Scientist: A phenylalanine at the end of a short helix marks this site on the GIY-YIG domain of UvrABC system protein C from Kocuria rhizophila.

The target sequence is: TNPGVYRFRDEHGRVIYVGKAKNLRNRVSSYFAPLHQLAPKTRAMVTTAAAVQWTVVGSEFESLQLEYTWIKEFAPRFNI

The starting nanobody, numbered sequentially rather than by an antibody scheme, is: QVQLQESGGGLVQAGGSLRLSCAASGSLSSMDYVGWYRQAPGKEREFVAGISKSGSTNYADSVKGRFTISRDNDTVYLQMNSLKPEDTAVYYCAALKFEDPSGSEAIIYWGQGTQVTVSS

Folding the sequences together gives this model.
């Protein structure tokens, strides 16, 4: 249950989505075993993805800061 | 590198059944999650059914009661009963594997797909 920030990459290594979670493994798994049908844009993101990487942070505040930084840095197409 | 291979697709009349299989070049037993997705012409790929490493299953509402996902050691199956023309799609197997904690990564594997066509 460590908070952190994750980023999805496509098959070319490009960062396509950034998000944050309190439990990284549970959040990543929920994209592939959804309790409800995902929104169309989210479905497109998941089916484009080839990998997801994450960084554990020390607090929820740090996760918000890192999420913002990565969105600004990578301009992921599914965060827009 | 793991490669997923779907099989069992084909043409079937409405009301009929098909059983799809998904196998990996390695073992599927090490995957944390294996699922089936489908894509109809002109539509986005959507979740159909999935099974976790522990055996927990999950289904899209549109297929509950008609489709059953199951697994043995090396193969994941999708039994599709009471098929309808709207089930026509390319069906993809996908697997999720969490790498070791030092890597902080999970890999997503997709198969090439198998066509299922349900005629009226």
């Amino acid at each position: 249950t460590n908070p952190g920030v994750y980023r999805f990459r496509d098959e070319h290594g490009r960062v396509i989505y950034v998000g944050k979670a309190k439990n990284l493994r549970n959040r990543v798994s929920s994209y592939f075993a959804p309790l409800h049908q995902l929104a169309p844009k989210t479905r497109a993101m998941v089916t484009t993805a080839a990998a997801v990487q994450w960084t554990v942070v020390g607090s929820e505040f740090e996760s918000l800061q890192l999420e913002y930084t990565w969105i600004k840095e990578f301009a992921p197409r599914f965060n827009i | 590198q793991v490669q997923l291979q779907e099989s069992g697709g084909g043409l079937v009349q409405a009301g009929g059944s098909l059983r799809l299989s998904c196998a990996a070049s390695g073992s599927l037993s090490s995957m944390d999650y294996v699922g089936w997705y489908r894509q109809a012409p002109g539509k986005e790929r959507e979740f159909v059914a999935g099974i976790s490493k522990s055996g927990s299953t999950n289904y899209a509402d549109s297929v509950k009661g008609r489709f059953t996902i199951s697994r043995d050691n090396d193969t994941v199956y999708l039994q599709m009963n009471s098929l309808k023309p709207e089930d026509t799609a390319v069906y993809y197997c996908a697997a999720l594997k969490f790498e070791d904690p030092s890597g902080s990564e999970a890999i997503i594997y997709w198969g090439q797909g198998t066509q299922v066509t349900v005629s009226s």

Colleague: That residue is the target's F32. Beside it, the binder's CDR3 pairs with the target strand from A50 to W54. All structures and binding changes here are computed, not measured in a lab.

Scientist: The binder's D32, in CDR1, forms a salt bridge with target R25. In the model, does D32E tighten or loosen the complex?

Colleague: Neither, so the baseline, our best design so far, stays. The longer glutamate only grazes target R25 and S29, so the bridge seems dispensable in this setting.

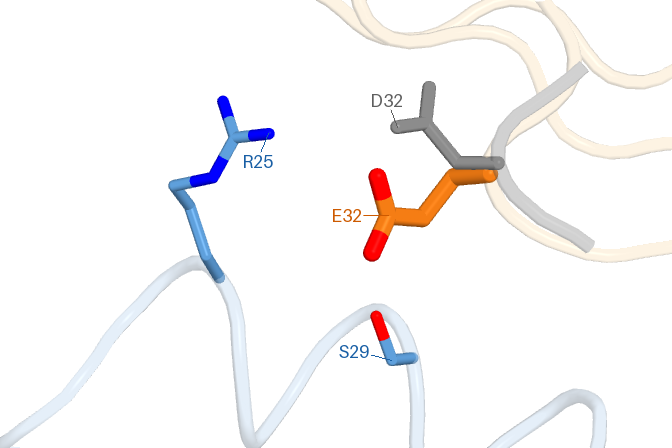
Binder edit D32E near target R25 and S29, with the old side chain gray, the new one orange and target residues blue. In every panel, a dashed line is a polar contact in that particular model; a bond that most other predictions lack is treated as absent in the text.

Scientist: In CDR3, L96 rests against target V28 and F32, while S104 lies on target W54 and pairs with its backbone. Is L96Y+S104T expected to keep, gain or lose binding?

Colleague: Likely to lose a great deal. No reliable pose emerges, and the blame cannot be divided between the edits.

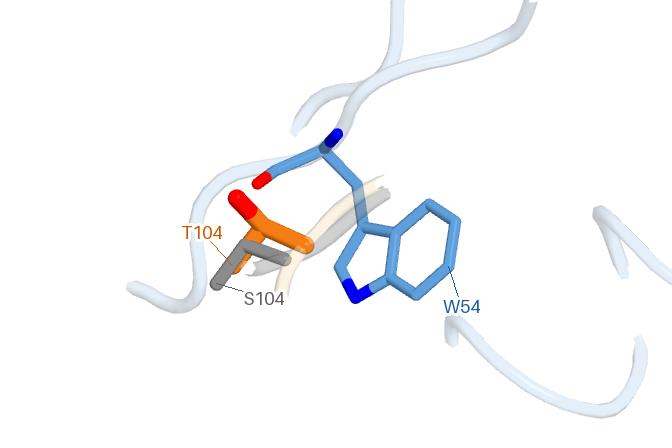
The S104T edit beside target W54.

Scientist: With L96W alone, at that same contact with V28 and F32, is binding predicted to be more or less avid?

Colleague: Far less, it seems. The model cannot place the binder with confidence. Tryptophan's double ring may be too bulky here.

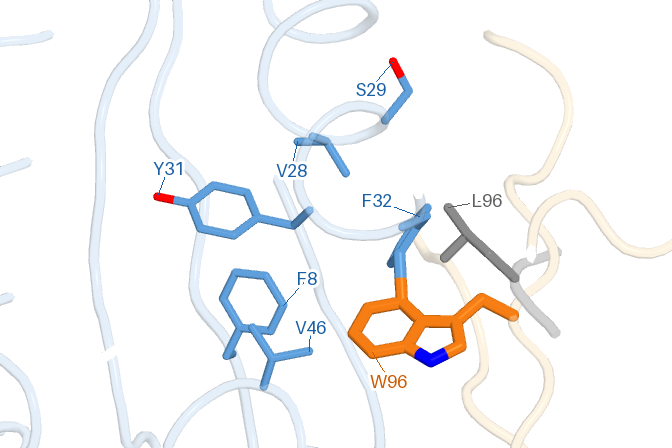
The L96W edit among target F8, V28, S29, Y31, F32 and V46.

Scientist: Does L96G, removing that side chain, tighten or loosen the modelled complex?

Colleague: It loosens it greatly, again without a dependable pose. Glycine presumably leaves the hydrophobic patch uncovered and makes the backbone more flexible.

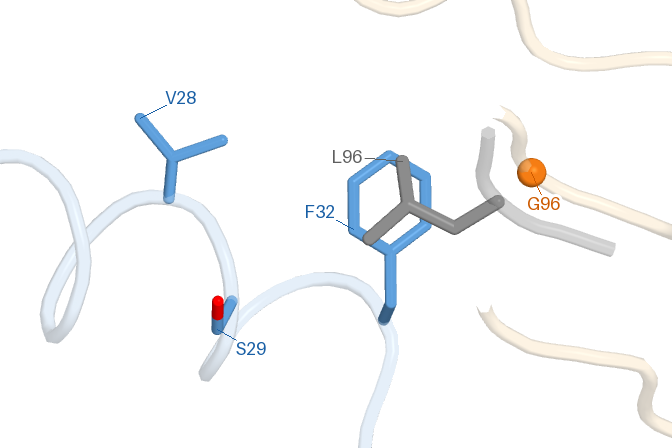
The L96G edit near target V28, S29 and F32.

Scientist: N58, in CDR2, hydrogen-bonds to the backbone of target A33 and P34. What is expected of N58L?

Colleague: Likely to keep its binding, and the baseline stands. Leucine lies against target A33 and L35, so nonpolar contact may offset the lost hydrogen bonds.

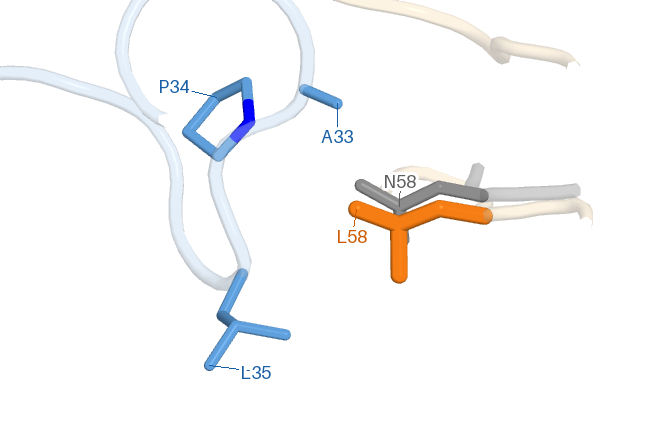
The N58L edit beside target A33, P34 and L35.

Scientist: The binder's Y33, in CDR1, touches target F32 and A33 and hydrogen-bonds to the F32 backbone. E99, in CDR3, has no consistent contact. After Y33I+E99M, is predicted binding more or less avid?

Colleague: More avid, and this becomes the baseline. Isoleucine gives up the hydrogen bond but touches target S29, F32 and A33, while M99 holds no lasting contact. Binder Y37 gains target T47 and binder A94 gains F32, though binder I108 leaves A51. A compact side chain may seat better on the helix, but neither edit can be credited alone.

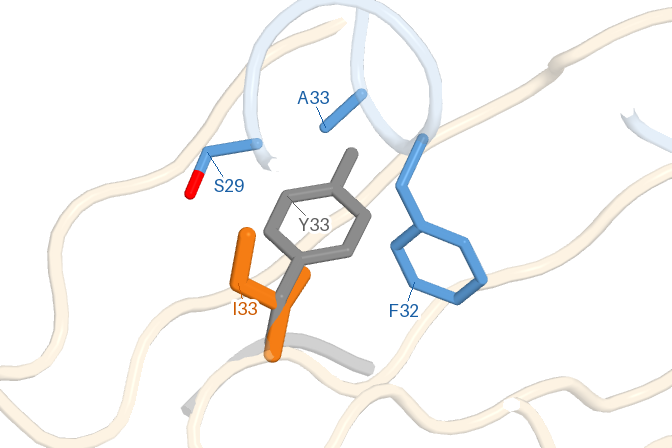
The Y33I edit against target S29, F32 and A33.

Scientist: Back to S104, paired with target W54. Does S104N tighten or loosen the computed complex?

Colleague: Neither, and it is not retained. Asparagine keeps the pairing and adds a hydrogen bond to W54, and binder D100 forms a salt bridge with target R25. Such exposed polar contacts may gain little over contact with water.

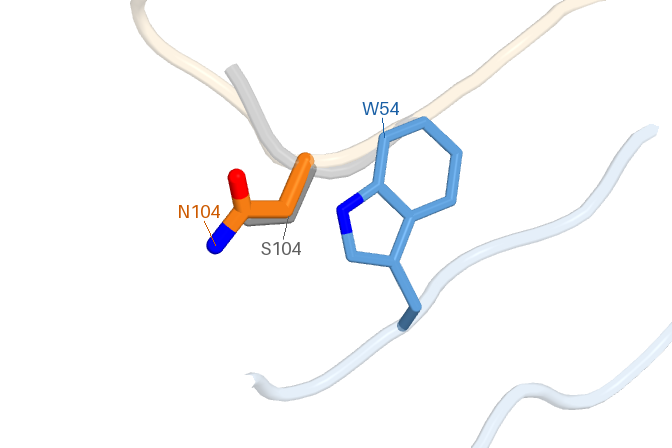
The S104N edit beside target W54.

Scientist: I108, in CDR3, nestles against target F32, A49 and A50 and pairs with the A50 backbone. Should I108W keep, gain or lose binding?

Colleague: A large loss is predicted. Tryptophan keeps the pairing and reaches further, to target F8, V28, A51 and V52. But binder Y37 and N58 lose their hydrogen bonds to the target's F32 and A33 backbone. The ring probably pushes the binder out of position, despite its extra contacts.

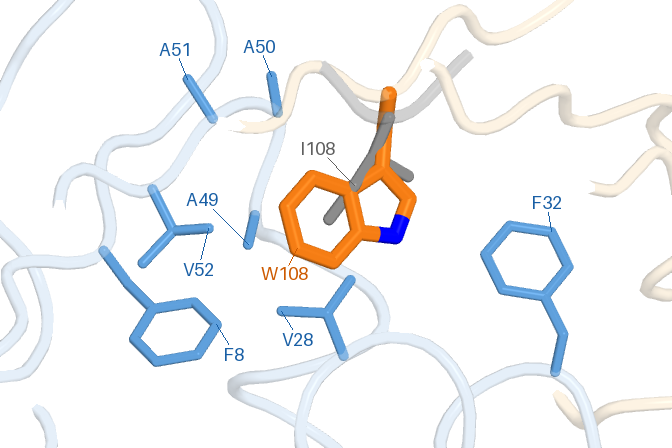
The I108W edit among target F8, V28, F32 and A49 to V52.

Scientist: L96 covers target V28 and F32, and its fellow CDR3 residue I107 just brushes target A50 and A51. How avidly does L96V+I107P bind in the model?

Colleague: Far less avidly, with no trustworthy pose. Valine may be too short, or proline may distort the pairing strand. This variant cannot separate the two.

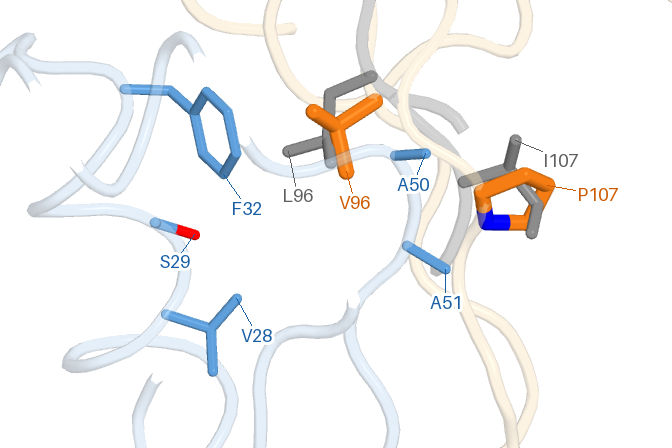
The L96V+I107P edits near target V28, S29, F32, A50 and A51.

Scientist: In CDR3, F98 contacts target R25, V28 and W54, while A106 sits against W54 and pairs with the V52 backbone. Does F98Y+A106L tighten or loosen the modelled complex?

Colleague: It loosens it greatly. Tyrosine keeps R25 and W54 but loses V28, and leucine stays paired while reaching target F32. Binder D32 loses its salt bridge, and binder I33 leaves S29 and F32. Added bulk from either edit may pry CDR1 away.

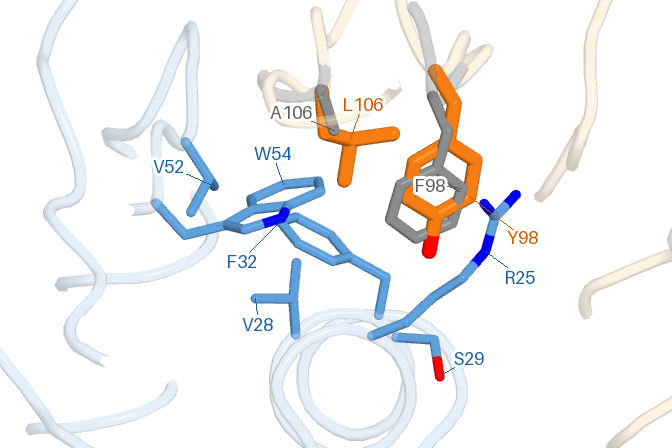
The F98Y+A106L edits among target R25, V28, S29, F32, V52 and W54.

Scientist: The binder's D32 still bridges to target R25. What is expected of D32E on the present baseline?

Colleague: Likely to gain binding, and it is carried forward. This time glutamate holds the bridge. Binder I108 regains target A51, although several contacts with target F32 and A33 go. The same edit was neutral before Y33I+E99M, so its value apparently depends on its surroundings.

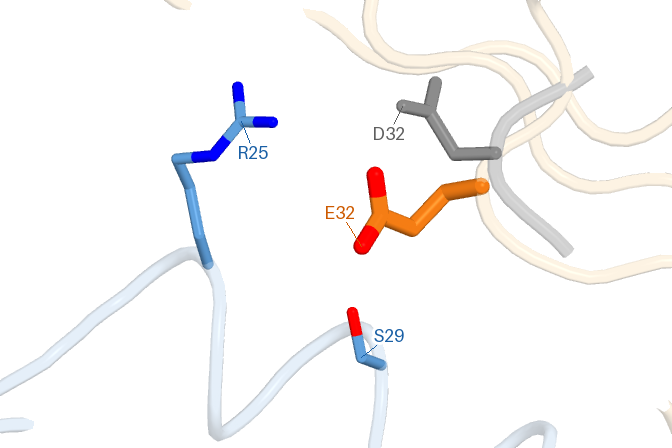
The D32E edit near target R25 and S29.

Scientist: A106 lies against target W54 and pairs with V52. After A106V alone, is predicted binding more or less avid?

Colleague: Much less. The pairing survives, but the side chain loses W54, binder F98 loses V28, and binder I108 loses A51. There seems to be little room beyond a methyl group, which also fits the leucine variant.

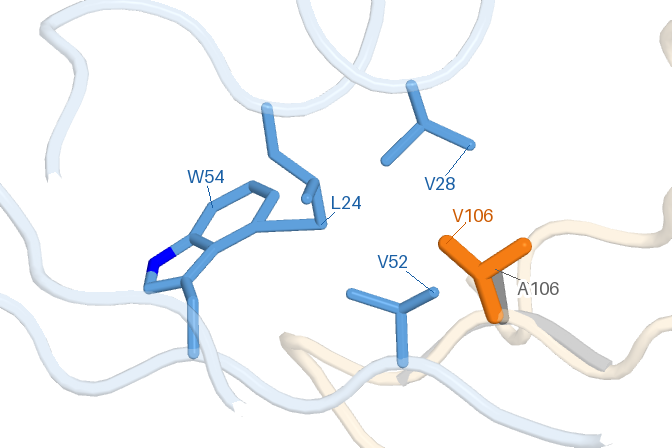
The A106V edit near target L24, V28, V52 and W54.

Scientist: E105, in CDR3, leans on target Q53. Does E105F tighten or loosen the computed complex?

Colleague: It loosens it. The ring touches target A51 and Q53, while binder F98 slips off V28. This face of the strand may prefer a polar side chain.

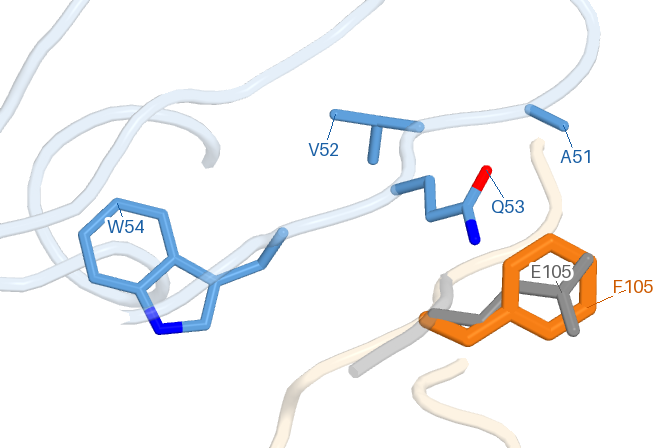
The E105F edit along target A51, V52, Q53 and W54.

Scientist: F98 spans target R25, V28 and W54, and S104 pairs with W54. Is F98T+S104N expected to keep, gain or lose binding?

Colleague: Likely to lose heavily, with no convincing pose. S104N was neutral on an earlier baseline, so suspicion falls on threonine, probably too small to replace the ring.

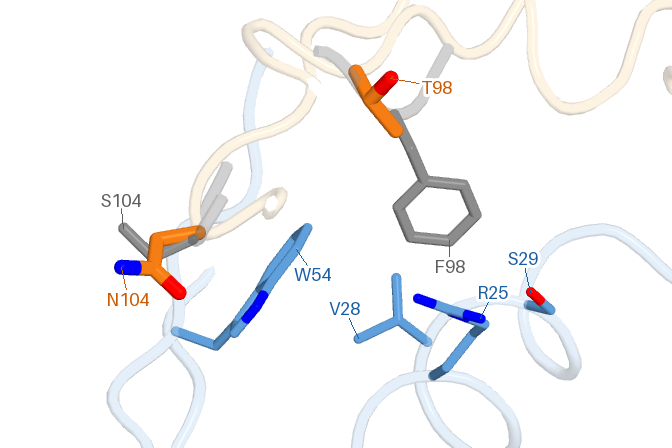
The F98T+S104N edits near target R25, V28, S29 and W54.

Scientist: The binder's E32 bridges to target R25, and E105 touches Q53. How avidly does E32D+E105Y bind in the model?

Colleague: Less avidly. Both contacts persist, but binder I108 loses target A51. The variant undoes a helpful edit and again puts a ring at 105, so either could be responsible.

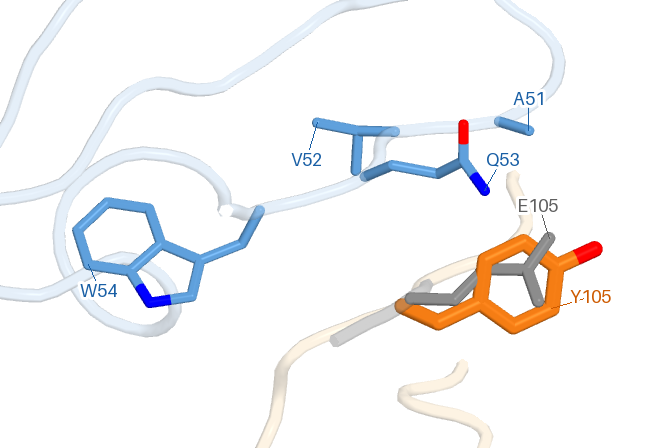
The E105Y edit along target A51, V52, Q53 and W54.

Scientist: At the CDR3 tip, P101 skims target R25, and the backbone of G103 hydrogen-bonds to W54. Does P101F+G103S tighten or loosen the modelled complex?

Colleague: Neither, so the baseline remains. Phenylalanine finds no stable partner, and serine hardly meets W54. The tip probably contributes little.

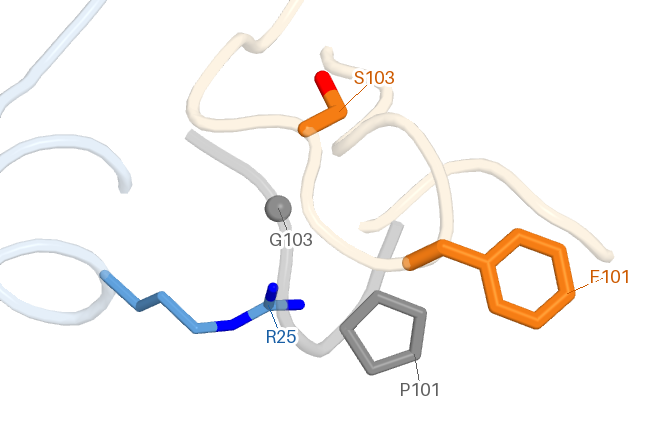
The P101F+G103S edits near target R25.

Scientist: L96 still rests on target V28 and F32. Is L96F expected to keep, gain or lose binding?

Colleague: Likely to gain, and it becomes the baseline. The ring keeps V28 and F32 and adds target S29 and V52, while binder F98 gives up V28. A single nonpolar ring seems to fill a space that glycine leaves empty and tryptophan overcrowds. Tyrosine's hydroxyl may be unwelcome there, but it came with another edit and an earlier baseline.

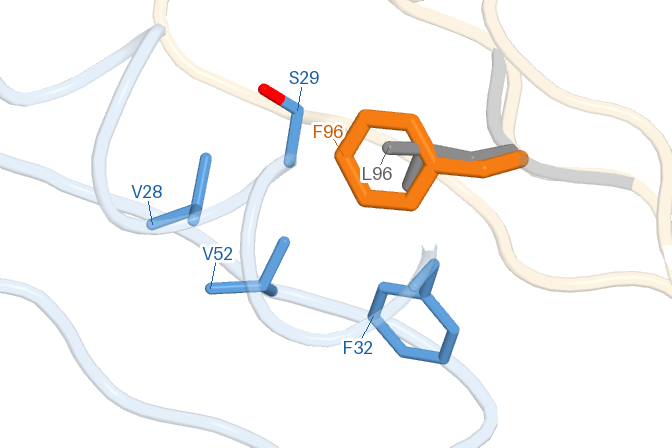
The L96F edit among target V28, S29, F32 and V52.

Scientist: Which design is best overall?

Colleague: The one carrying D32E+Y33I+L96F+E99M. It is predicted to bind far better than the start, with a confidently modelled interface, although the salt bridge from E32 is not among that model's steady contacts.

Its sequence is: QVQLQESGGGLVQAGGSLRLSCAASGSLSSMEIVGWYRQAPGKEREFVAGISKSGSTNYADSVKGRFTISRDNDTVYLQMNSLKPEDTAVYYCAAFKFMDPSGSEAIIYWGQGTQVTVSS

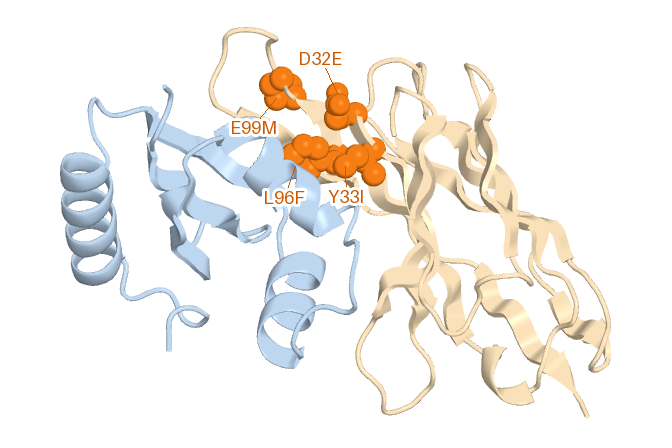
The final complex, with the target pale blue, the binder pale orange and side chains that differ from the start as orange spheres.

Scientist: What does this target want from a binder?

Colleague: The predictions favor well-fitted hydrophobic cover around the target's V28 and F32: phenylalanine at binder position 96, isoleucine at 108, and isoleucine at 33, seen only alongside M99. They favor phenylalanine at 98 against target R25 and W54, and CDR3 backbone pairing with target A50, V52 and W54, with a small alanine at 106. Glutamate suits 105 and, depending on context, 32. Binder framework residues Y37, R45, F47 and W110 complete the interface around target T47 and P34, while binder positions 58, 101, 103 and 104 appear more tolerant.

The models argue against tryptophan at 96 or 108, shrinking 96 or 98, enlarging 106, and aromatic rings at 105. Extra contacts appear to help only when they leave the rest of the binder properly seated.